# Reading an antibody interface on a bacterial DUF4279 protein

Our target is a bacterial DUF4279 domain-containing protein: MLNNSIEVTFYMESNDYINMREIDKILNIKNAEFYSKGDLFTSPNKKVQFIIEHSYYSFGIDKEENLNEKINKIMQKIEDIKKNLNYIFKKYKLNKELIIYSWANDEATREYKISLKQIQLLSELGIELKIIHYNI

Our starting binder is an antibody Fv: VH: EVQLVQSGAEVKKPGASVKVSCKASGYTGHRDHIHWVRQAPGQGLEWIGGINIKSETPFYRRKFQGRVTMTADTSTSTVYMELSSLRSEDTAVYYCARKISLRRYQSFYWGQGTLVTVSS VL: DVQVTQSPSSLSASVGDRVTITCRSSQSAEQSDGKISLSWYLHKPGKAPQLLIYEASKRASGVPDRFSGSGSGTDFTLTISSLQPEDFATYYCQQSDFVVTTFGQGTKVEIK

Here is the predicted structure of the unmutated complex.
């Protein structure tokens, strides 16, 4: 099995308080992770706690066999909710990023493909693309 | 109360393998990783690698690449770390730790540790 | 690989002393989003490591005011303003990003 992988995550974030439960009601995305500024995060064992300092909403693609499948699925998910995202982005001032995390410790060539339609989708929604590669 | 519970101590001979389990009750979040860290006697903490539980995607420190295998069983919320070709210097307490990886915050909370002793 | 070096390796101190431990990383701990992925842990034999400071300078919940962290880029400092009996332990800095985690070699703080 390769010691390399990819994860893809969409984030929307604000330095201000936003009730992210209301955003979740609009998006209704299974497995979304969200917190409002001022929320107390408590780890399951209660030994680690933080006050959330930035409101954010995120979702990702859990399990896929290959790199481009993950990219294609997150892009399709964004397209499927495009109308709701437009409504949210008009109502709230949000920083928006699609992040591709990748890691590898071999010499293999890796290719990330983002189609013209996918680029247009990100541009229309004002979503920045960020690619972060880790050598492990 | 939610805790990470590890399997019990092991005694192994050089050249053998050991498989340590870590059950993570109260498992949440799509970015949940379980990491493995060891401490040999008189030494500091040494990171071995980790695994994303939901994707079952492992990542290993280069030093351990080829000797370590990490797997997950999502039905039991349990991860496993197997270290092969054991040597005496692999004697250590092995910890699993759940990485809290929120947008702006990263931290661990830890299992109780598993002593693995490698002796002839 | 990211390398993280602590100084000193050990020190002797008395209750009430001010203790300073430094940590230097071979790569900046500042992430592209401005997050600083540098933490400090306290570790006693037979116990799991305890988080003290995250993001270079933020105290974890329940950690006393005497612990403070500072620094940026590649250079970081943990300060204990007035050492207490329970603070005699080994301290580790940790640099962690999405997948990679590196610990410093540790600083043992011993009673004088």
């Amino acid at each position: 099995m390769l010691n390399n992988s990819i994860e893809v995550t969409f984030y929307m974030e604000s330095n201000d308080y936003i009730n992210m439960r209301e955003i979740d009601k609009i998006l209704n995305i299974k497995n979304a992770e969200f917190y409002s500024k001022g929320d107390l995060f408590t780890s399951p064992n209660k030994k680690v706690q933080f006050i959330i300092e930035h409101s954010y909403y995120s979702f990702g693609i859990d399990k896929e066999e290959n790199l481009n499948e993950k990219i294609n699925k997150i892009m399709q998910k964004i397209e499927d909710i495009k109308k709701n995202l437009n409504y949210i982005f008009k109502k709230y001032k949000l920083n928006k990023e699609l992040i591709i995390y990748s890691w590898a410790n071999d010499e293999a060539t890796r290719e990330y493909k983002i189609s013209l339609k996918q680029i247009q989708l990100l541009s229309e929604l004002g979503i920045e693309l960020k690619i972060i590669h880790y050598n492990i | 109360e939610v805790q990470l519970v590890q399997s019990g101590a092991e005694v192994k001979k050089p050249g053998a393998s050991v498989k340590v389990s870590c059950k993570a009750s109260g498992y949440t979040g799509h970015r949940d990783h379980i990491h493995w860290v060891r401490q040999a006697p008189g030494q500091g903490l040494e990171w071995i690698g980790g695994i994303n539980i939901k994707s079952e995607t492992p990542f290993y420190r280069r030093k351990f690449q080829g000797r370590v295998t990490m797997t997950a069983d999502t039905s039991t919320s349990t991860v496993y770390m197997e270290l092969s070709s054991l040597r005496s210097e692999d004697t250590a307490v092995y910890y699993c730790a759940r990485k809290i990886s929120l947008r702006r915050y990263q931290s661990f909370y830890w299992g109780q540790g598993t002593l693995v002793t490698v002796s002839s | 690989d990211v390398q993280v070096t602590q100084s000193p390796s050990s020190l002797s101190a008395s209750v009430g002393d001010r203790v300073t431990i430094t940590c230097r990383s071979s790569q900046s701990a500042e992430q592209s989003d401005g997050k600083i992925s540098l933490s400090w842990y306290l570790h006693k034999p037979g116990k799991a490591p305890q988080l003290l400071i995250y993001e270079a300078s933020k105290r974890a919940s329940g950690v006393p005011d005497r612990f403070s962290g500072s620094g940026s880029g590649t250079d970081f400092t943990l300060t204990i303003s007035s050492l207490q009996p329970e603070d005699f332990a080994t301290y580790y800095c940790q640099q962690s990003d999405f997948v990679v985690t590196t610990f410093g070699q540790g600083t043992k703080v011993e009673i004088k």

Antibody residues carry HC or LC, for heavy or light chain, and unlabelled residues belong to the target. Numbering runs sequentially along each chain. All structures and shifts in binding here are computed predictions, with no measurement to confirm them.

The site spreads across several strands and their loops. It offers aromatic surfaces at Tyr11 and Tyr56, Phe41 and Phe50, and Tyr101, Trp103 and Tyr134, along with acidic residues such as Glu7 and Glu13. Each variant is compared with the template, our best design so far.

## The heavy-chain loops and the acidic residues

We begin in CDR-H2 with HC K54Y, which ranks higher and becomes the template. The lysine only grazes Asn31 and Lys63, whereas the tyrosine rests against Asn31, Ile61 and Asp62. A broad ring probably covers these loops better than a flexible chain does.

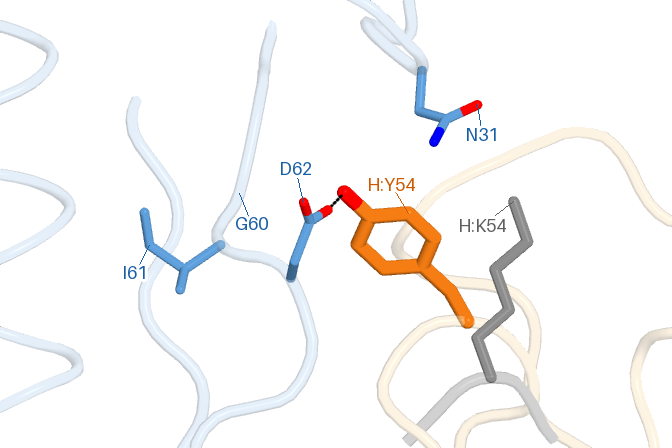
HC K54Y is shown with Asn31, Ile61 and Asp62, with the old side chain gray, the new one orange and target residues blue. Each close-up shows one of several predicted models, with close polar atoms joined by dashes; a bond that most other predictions lack is treated as absent in the text.

Next, HC Y54R + R103H ranks about the same, so the template stays. HC Arg54 trades the ring's wider packing for a salt bridge to Asp62. In CDR-H3, HC His103 gives up salt bridges to Glu13 and Glu97, but hydrogen-bonds to Tyr11 and Glu13 and still lies against Tyr11 and Tyr56. Each edit may replace roughly what it removes.

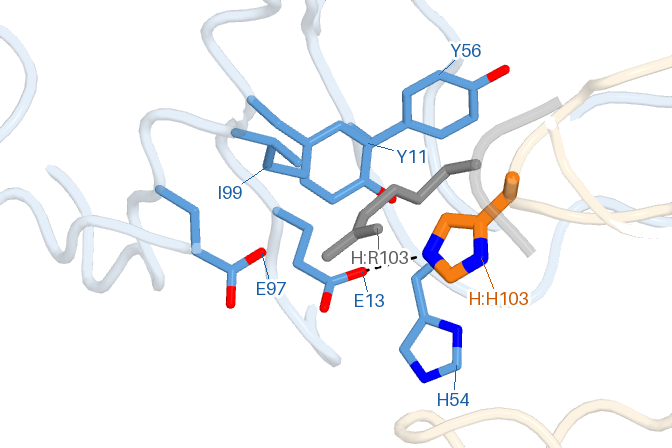
HC R103H appears among Tyr11, Glu13, Tyr56 and Glu97.

HC N52Q + R104T is predicted to weaken binding sharply. HC Asn52 in CDR-H2 hydrogen-bonds to Glu7, which the longer glutamine hardly touches. In CDR-H3, threonine loses the arginine's salt bridge to Glu13 and hydrogen bond to His54. HC His30 also lets go of Thr9 and Ser58. Either edit could be responsible.

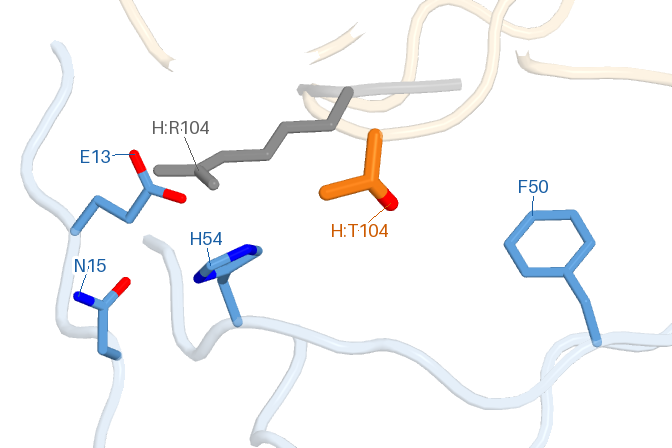
HC R104T is drawn with Glu13, Phe50 and His54.

## The strands around Glu7 and Tyr11

LC K35Y + F98Y ranks better, and we carry both edits forward. LC position 35, in CDR-L1, makes no lasting contact either way. In CDR-L3, LC Tyr98 keeps the phenylalanine's packing against Glu7 and Tyr101 and adds a hydrogen bond to Glu7. A hydroxyl suits a carboxylate, making this the likelier contributor, though the pair is not separated.

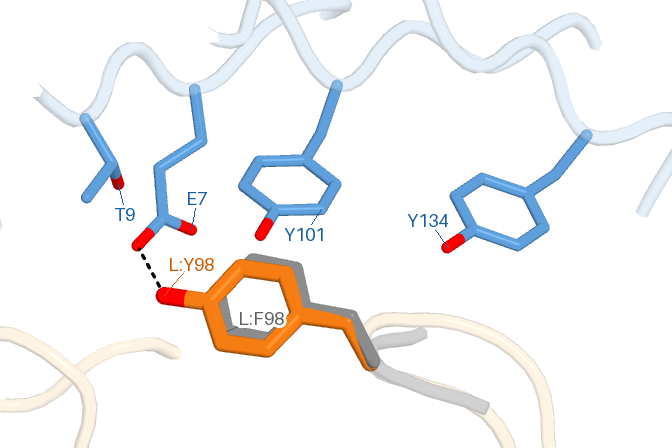
LC F98Y is shown beside Glu7, Thr9, Tyr101 and Tyr134.

Back in CDR-H3, HC R103L + R104S is predicted to be harmless, leaving the template in place. Both arginines' salt bridges disappear, and the serine finds no stable partner. The leucine still sits against Tyr11 and Tyr56, and a positive charge near Lys130 is gone. These salt bridges therefore look dispensable, which shifts suspicion for the earlier sharp drop toward HC N52Q.

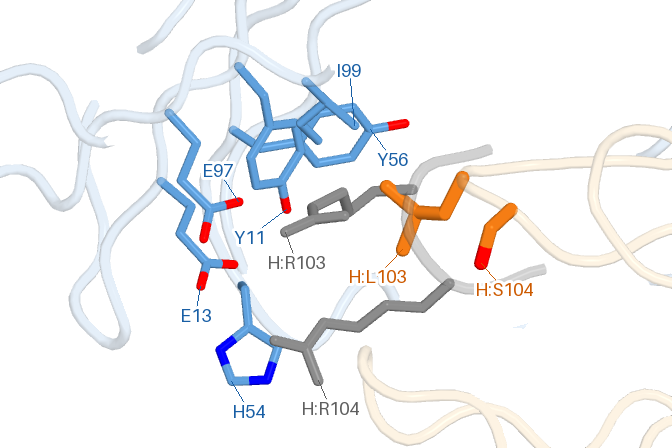
HC R103L + R104S appears with Tyr11, Glu13, His54, Tyr56 and Glu97.

## The patch around Phe41 and Phe50

With HC G29D + I100T, the design ranks lower. The CDR-H1 glycine brushes Asn31, while aspartate holds no contact, and neighbouring HC His30 loses hydrogen bonds to the backbone of Asn31 and Ser58. In CDR-H3, isoleucine covers Phe41 and Pro44, but the smaller, more polar threonine reaches only Phe41. A disturbed loop and thinner hydrophobic packing are both plausible causes.

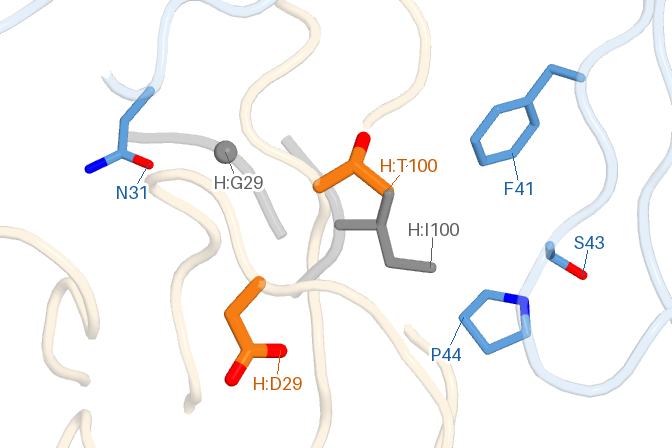
HC G29D + I100T is drawn with Asn31, Phe41, Ser43 and Pro44.

HC Y105R + LC V99I is predicted to strengthen binding, and it becomes the template. In CDR-H3, the tyrosine lies against Phe41, Val48 and Phe50. Arginine keeps only Phe50 of these, but donates a hydrogen bond to the backbone of Ile51. In CDR-L3, isoleucine meets Trp103 and Tyr134 just as valine does, and its extra carbon may fill that space more snugly.

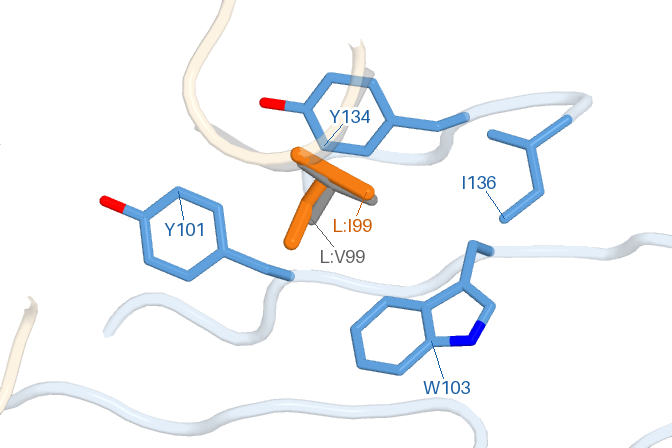
LC V99I is shown among Tyr101, Trp103, Tyr134 and Ile136.

Now take HC R105Y + LC D33G, which ranks worse. The restored tyrosine touches Val48 and Phe50 but lacks the bond to Ile51. In CDR-L1, the aspartate has no stable contact and the glycine merely skims His54. Together with the previous variant, this suggests that HC Arg105 is useful, although neither tests it alone.

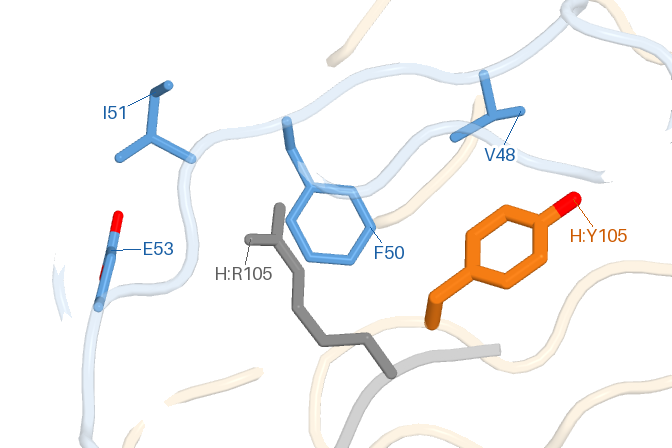
HC R105Y appears beside Val48, Phe50, Ile51 and Glu53.

The single CDR-H3 edit HC S107T leaves the ranking essentially unchanged and is not kept. Serine touches Phe41, and threonine, with its added methyl group, also reaches Val48 and Phe50. So more contact need not mean a better design.

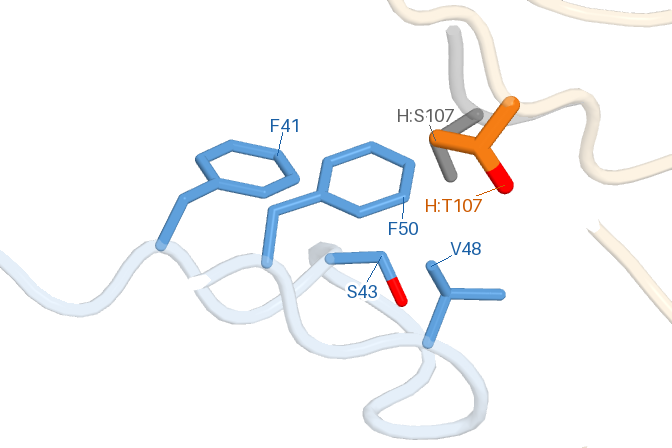
HC S107T is drawn with Phe41, Ser43, Val48 and Phe50.

HC L102F + LC Y98F is predicted to be harmful. In CDR-H3, phenylalanine keeps the leucine's contacts with Tyr35, Phe41 and Phe50 and adds Tyr56. LC Phe98 keeps its packing but loses the hydrogen bond to Glu7. That loss fits the earlier gain with tyrosine, though extra bulk at HC position 102 may also cost something.

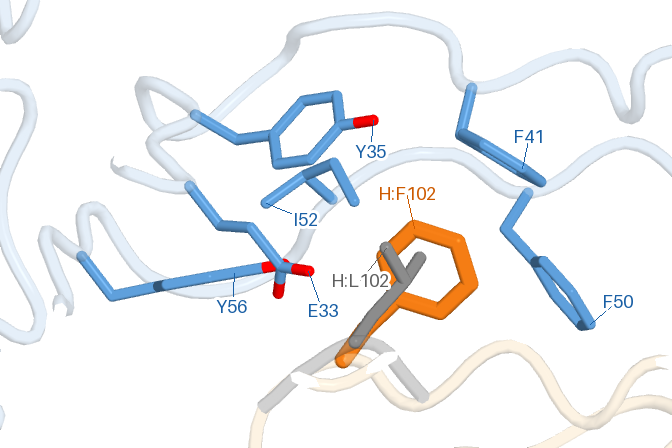
HC L102F is shown among Tyr35, Phe41, Phe50 and Tyr56.

## The Asp62 loop and the strand tyrosines

Returning to CDR-H2, HC Y54E ranks far lower. Glutamate hydrogen-bonds to Asn31, but gives up the ring's packing against Asn31, Ile61 and Asp62 and puts a negative charge beside Asp62. Here one edit accounts for the drop, probably through both lost packing and repulsion. Recall that arginine, with the opposite charge, appears tolerated.

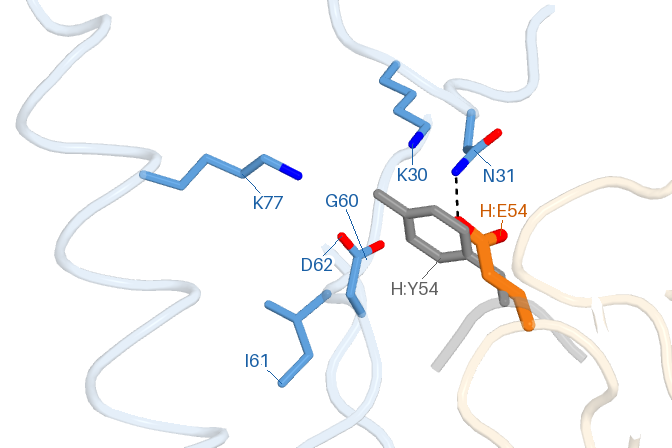
HC Y54E appears with Asn31, Gly60, Ile61 and Asp62.

For HC S55I + L102W, the prediction is much weaker binding. The CDR-H2 serine only skirts the loop from Ile61 to Glu64, while isoleucine presses against Glu7 and Asp62. Tryptophan leaves the leucine's partners, Tyr35, Phe41 and Phe50, for Tyr11 and Tyr56, and HC His30 loses contacts too. The added bulk seems to shift the antibody on its target, but we cannot assign that to one edit.

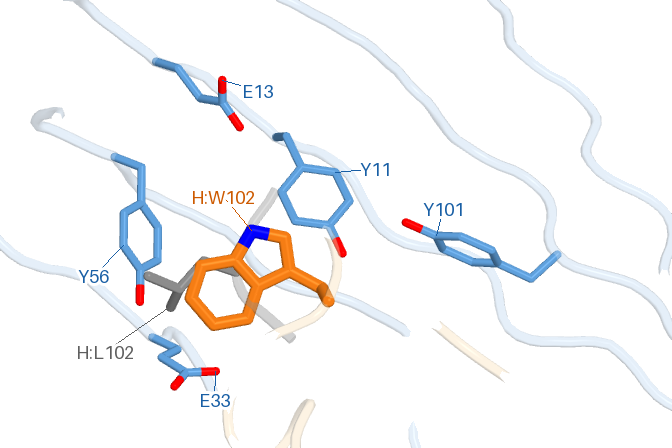
HC L102W is drawn with Tyr11, Glu33 and Tyr56, with the old binder laid onto the new pose.

In CDR-L3, LC D97S ranks level with the template, which we retain. Aspartate lies against Tyr134 and hydrogen-bonds to it, whereas serine scarcely reaches it. That bond apparently adds little, perhaps because water can serve as a partner instead.

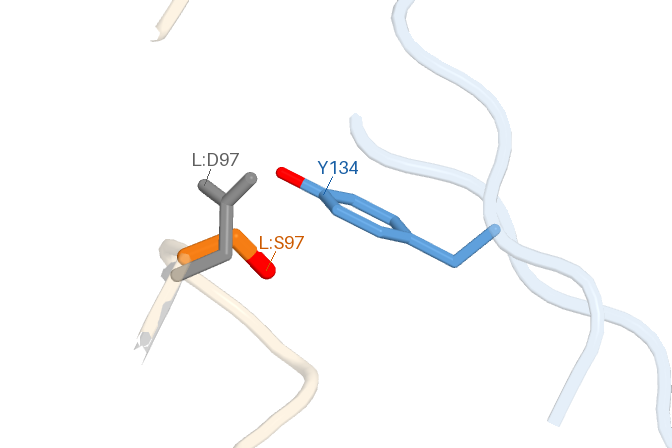
LC D97S is shown next to Tyr134.

HC S55Q + R103Y ranks below the template. Glutamine settles against Ile61, which serine only brushes. Tyrosine keeps the packing against Tyr11, Glu13 and Tyr56 and adds His54, but the arginine's salt bridges and backbone hydrogen bond to Tyr56 go. Farther away, HC Arg62 loses its salt bridge to Glu107. Since other variants shed HC Arg103 without penalty, side-chain size or shape at either position is a likelier cause than the missing arginine charge.

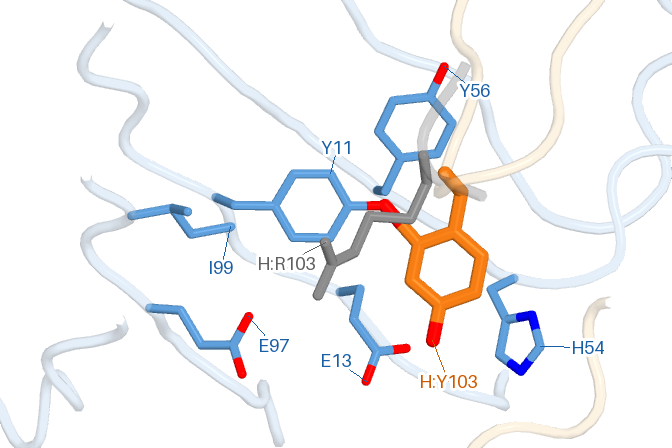
HC R103Y appears among Tyr11, Glu13, His54 and Tyr56.

HC Y54F + LC S61T is predicted to be neutral, and the template stands. Phenylalanine meets Asn31, Ile61 and Asp62 as tyrosine does, suggesting that the hydroxyl is unnecessary here. In CDR-L2, threonine preserves the serine's packing and backbone pairing with Lys47, while exchanging another hydrogen bond to Lys47 for one to the backbone of Lys46.

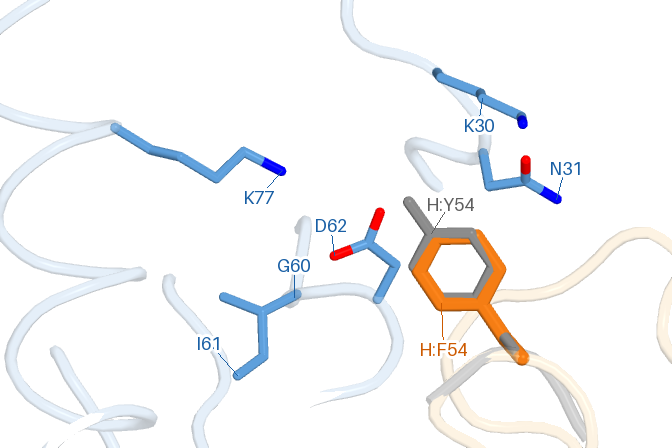
HC Y54F is drawn beside Asn31, Gly60, Ile61 and Asp62.

## The whole interface

The best design of the series carries HC K54Y + Y105R and LC K35Y + F98Y + V99I. It ranks far above the start, and its interface is predicted with confidence.

Here is its sequence: VH: EVQLVQSGAEVKKPGASVKVSCKASGYTGHRDHIHWVRQAPGQGLEWIGGINIYSETPFYRRKFQGRVTMTADTSTSTVYMELSSLRSEDTAVYYCARKISLRRRQSFYWGQGTLVTVSS VL: DVQVTQSPSSLSASVGDRVTITCRSSQSAEQSDGYISLSWYLHKPGKAPQLLIYEASKRASGVPDRFSGSGSGTDFTLTISSLQPEDFATYYCQQSDYIVTTFGQGTKVEIK

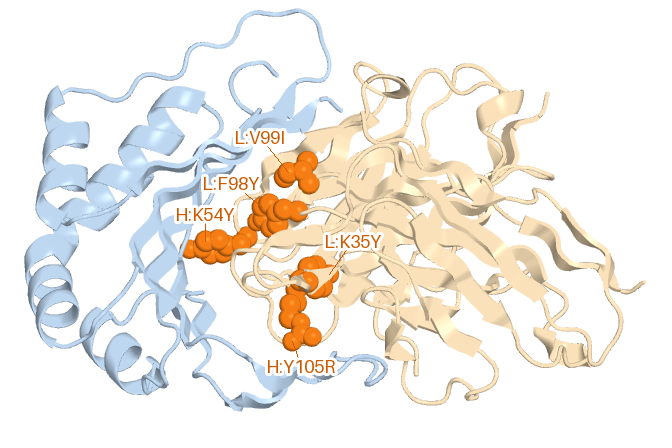
The final complex has the target in pale blue and the binder in pale orange, with side chains that differ from the start as orange spheres.

So what does this target want? Most clearly, the predictions favor an aromatic ring at HC position 54, against Asn31, Ile61 and Asp62. On the evidence of paired edits, they also favor LC Tyr98 and HC Asn52 as hydrogen-bond donors to Glu7, and HC Arg105 reaching the backbone of Ile51. Aliphatic side chains seem to suit the aromatic patches, with HC Ile100 and HC Leu102 around Phe41 and LC Ile99 against Trp103 and Tyr134. The salt bridges of HC Arg103 and HC Arg104 look optional, as does the hydrogen bond from LC Asp97.

The predictions argue against an acidic side chain beside Asp62 and, less certainly, against added bulk at HC positions 55 and 102. They also favor leaving HC His30 seated against Thr9 and Ser58, since every variant that loosens those contacts ranks lower.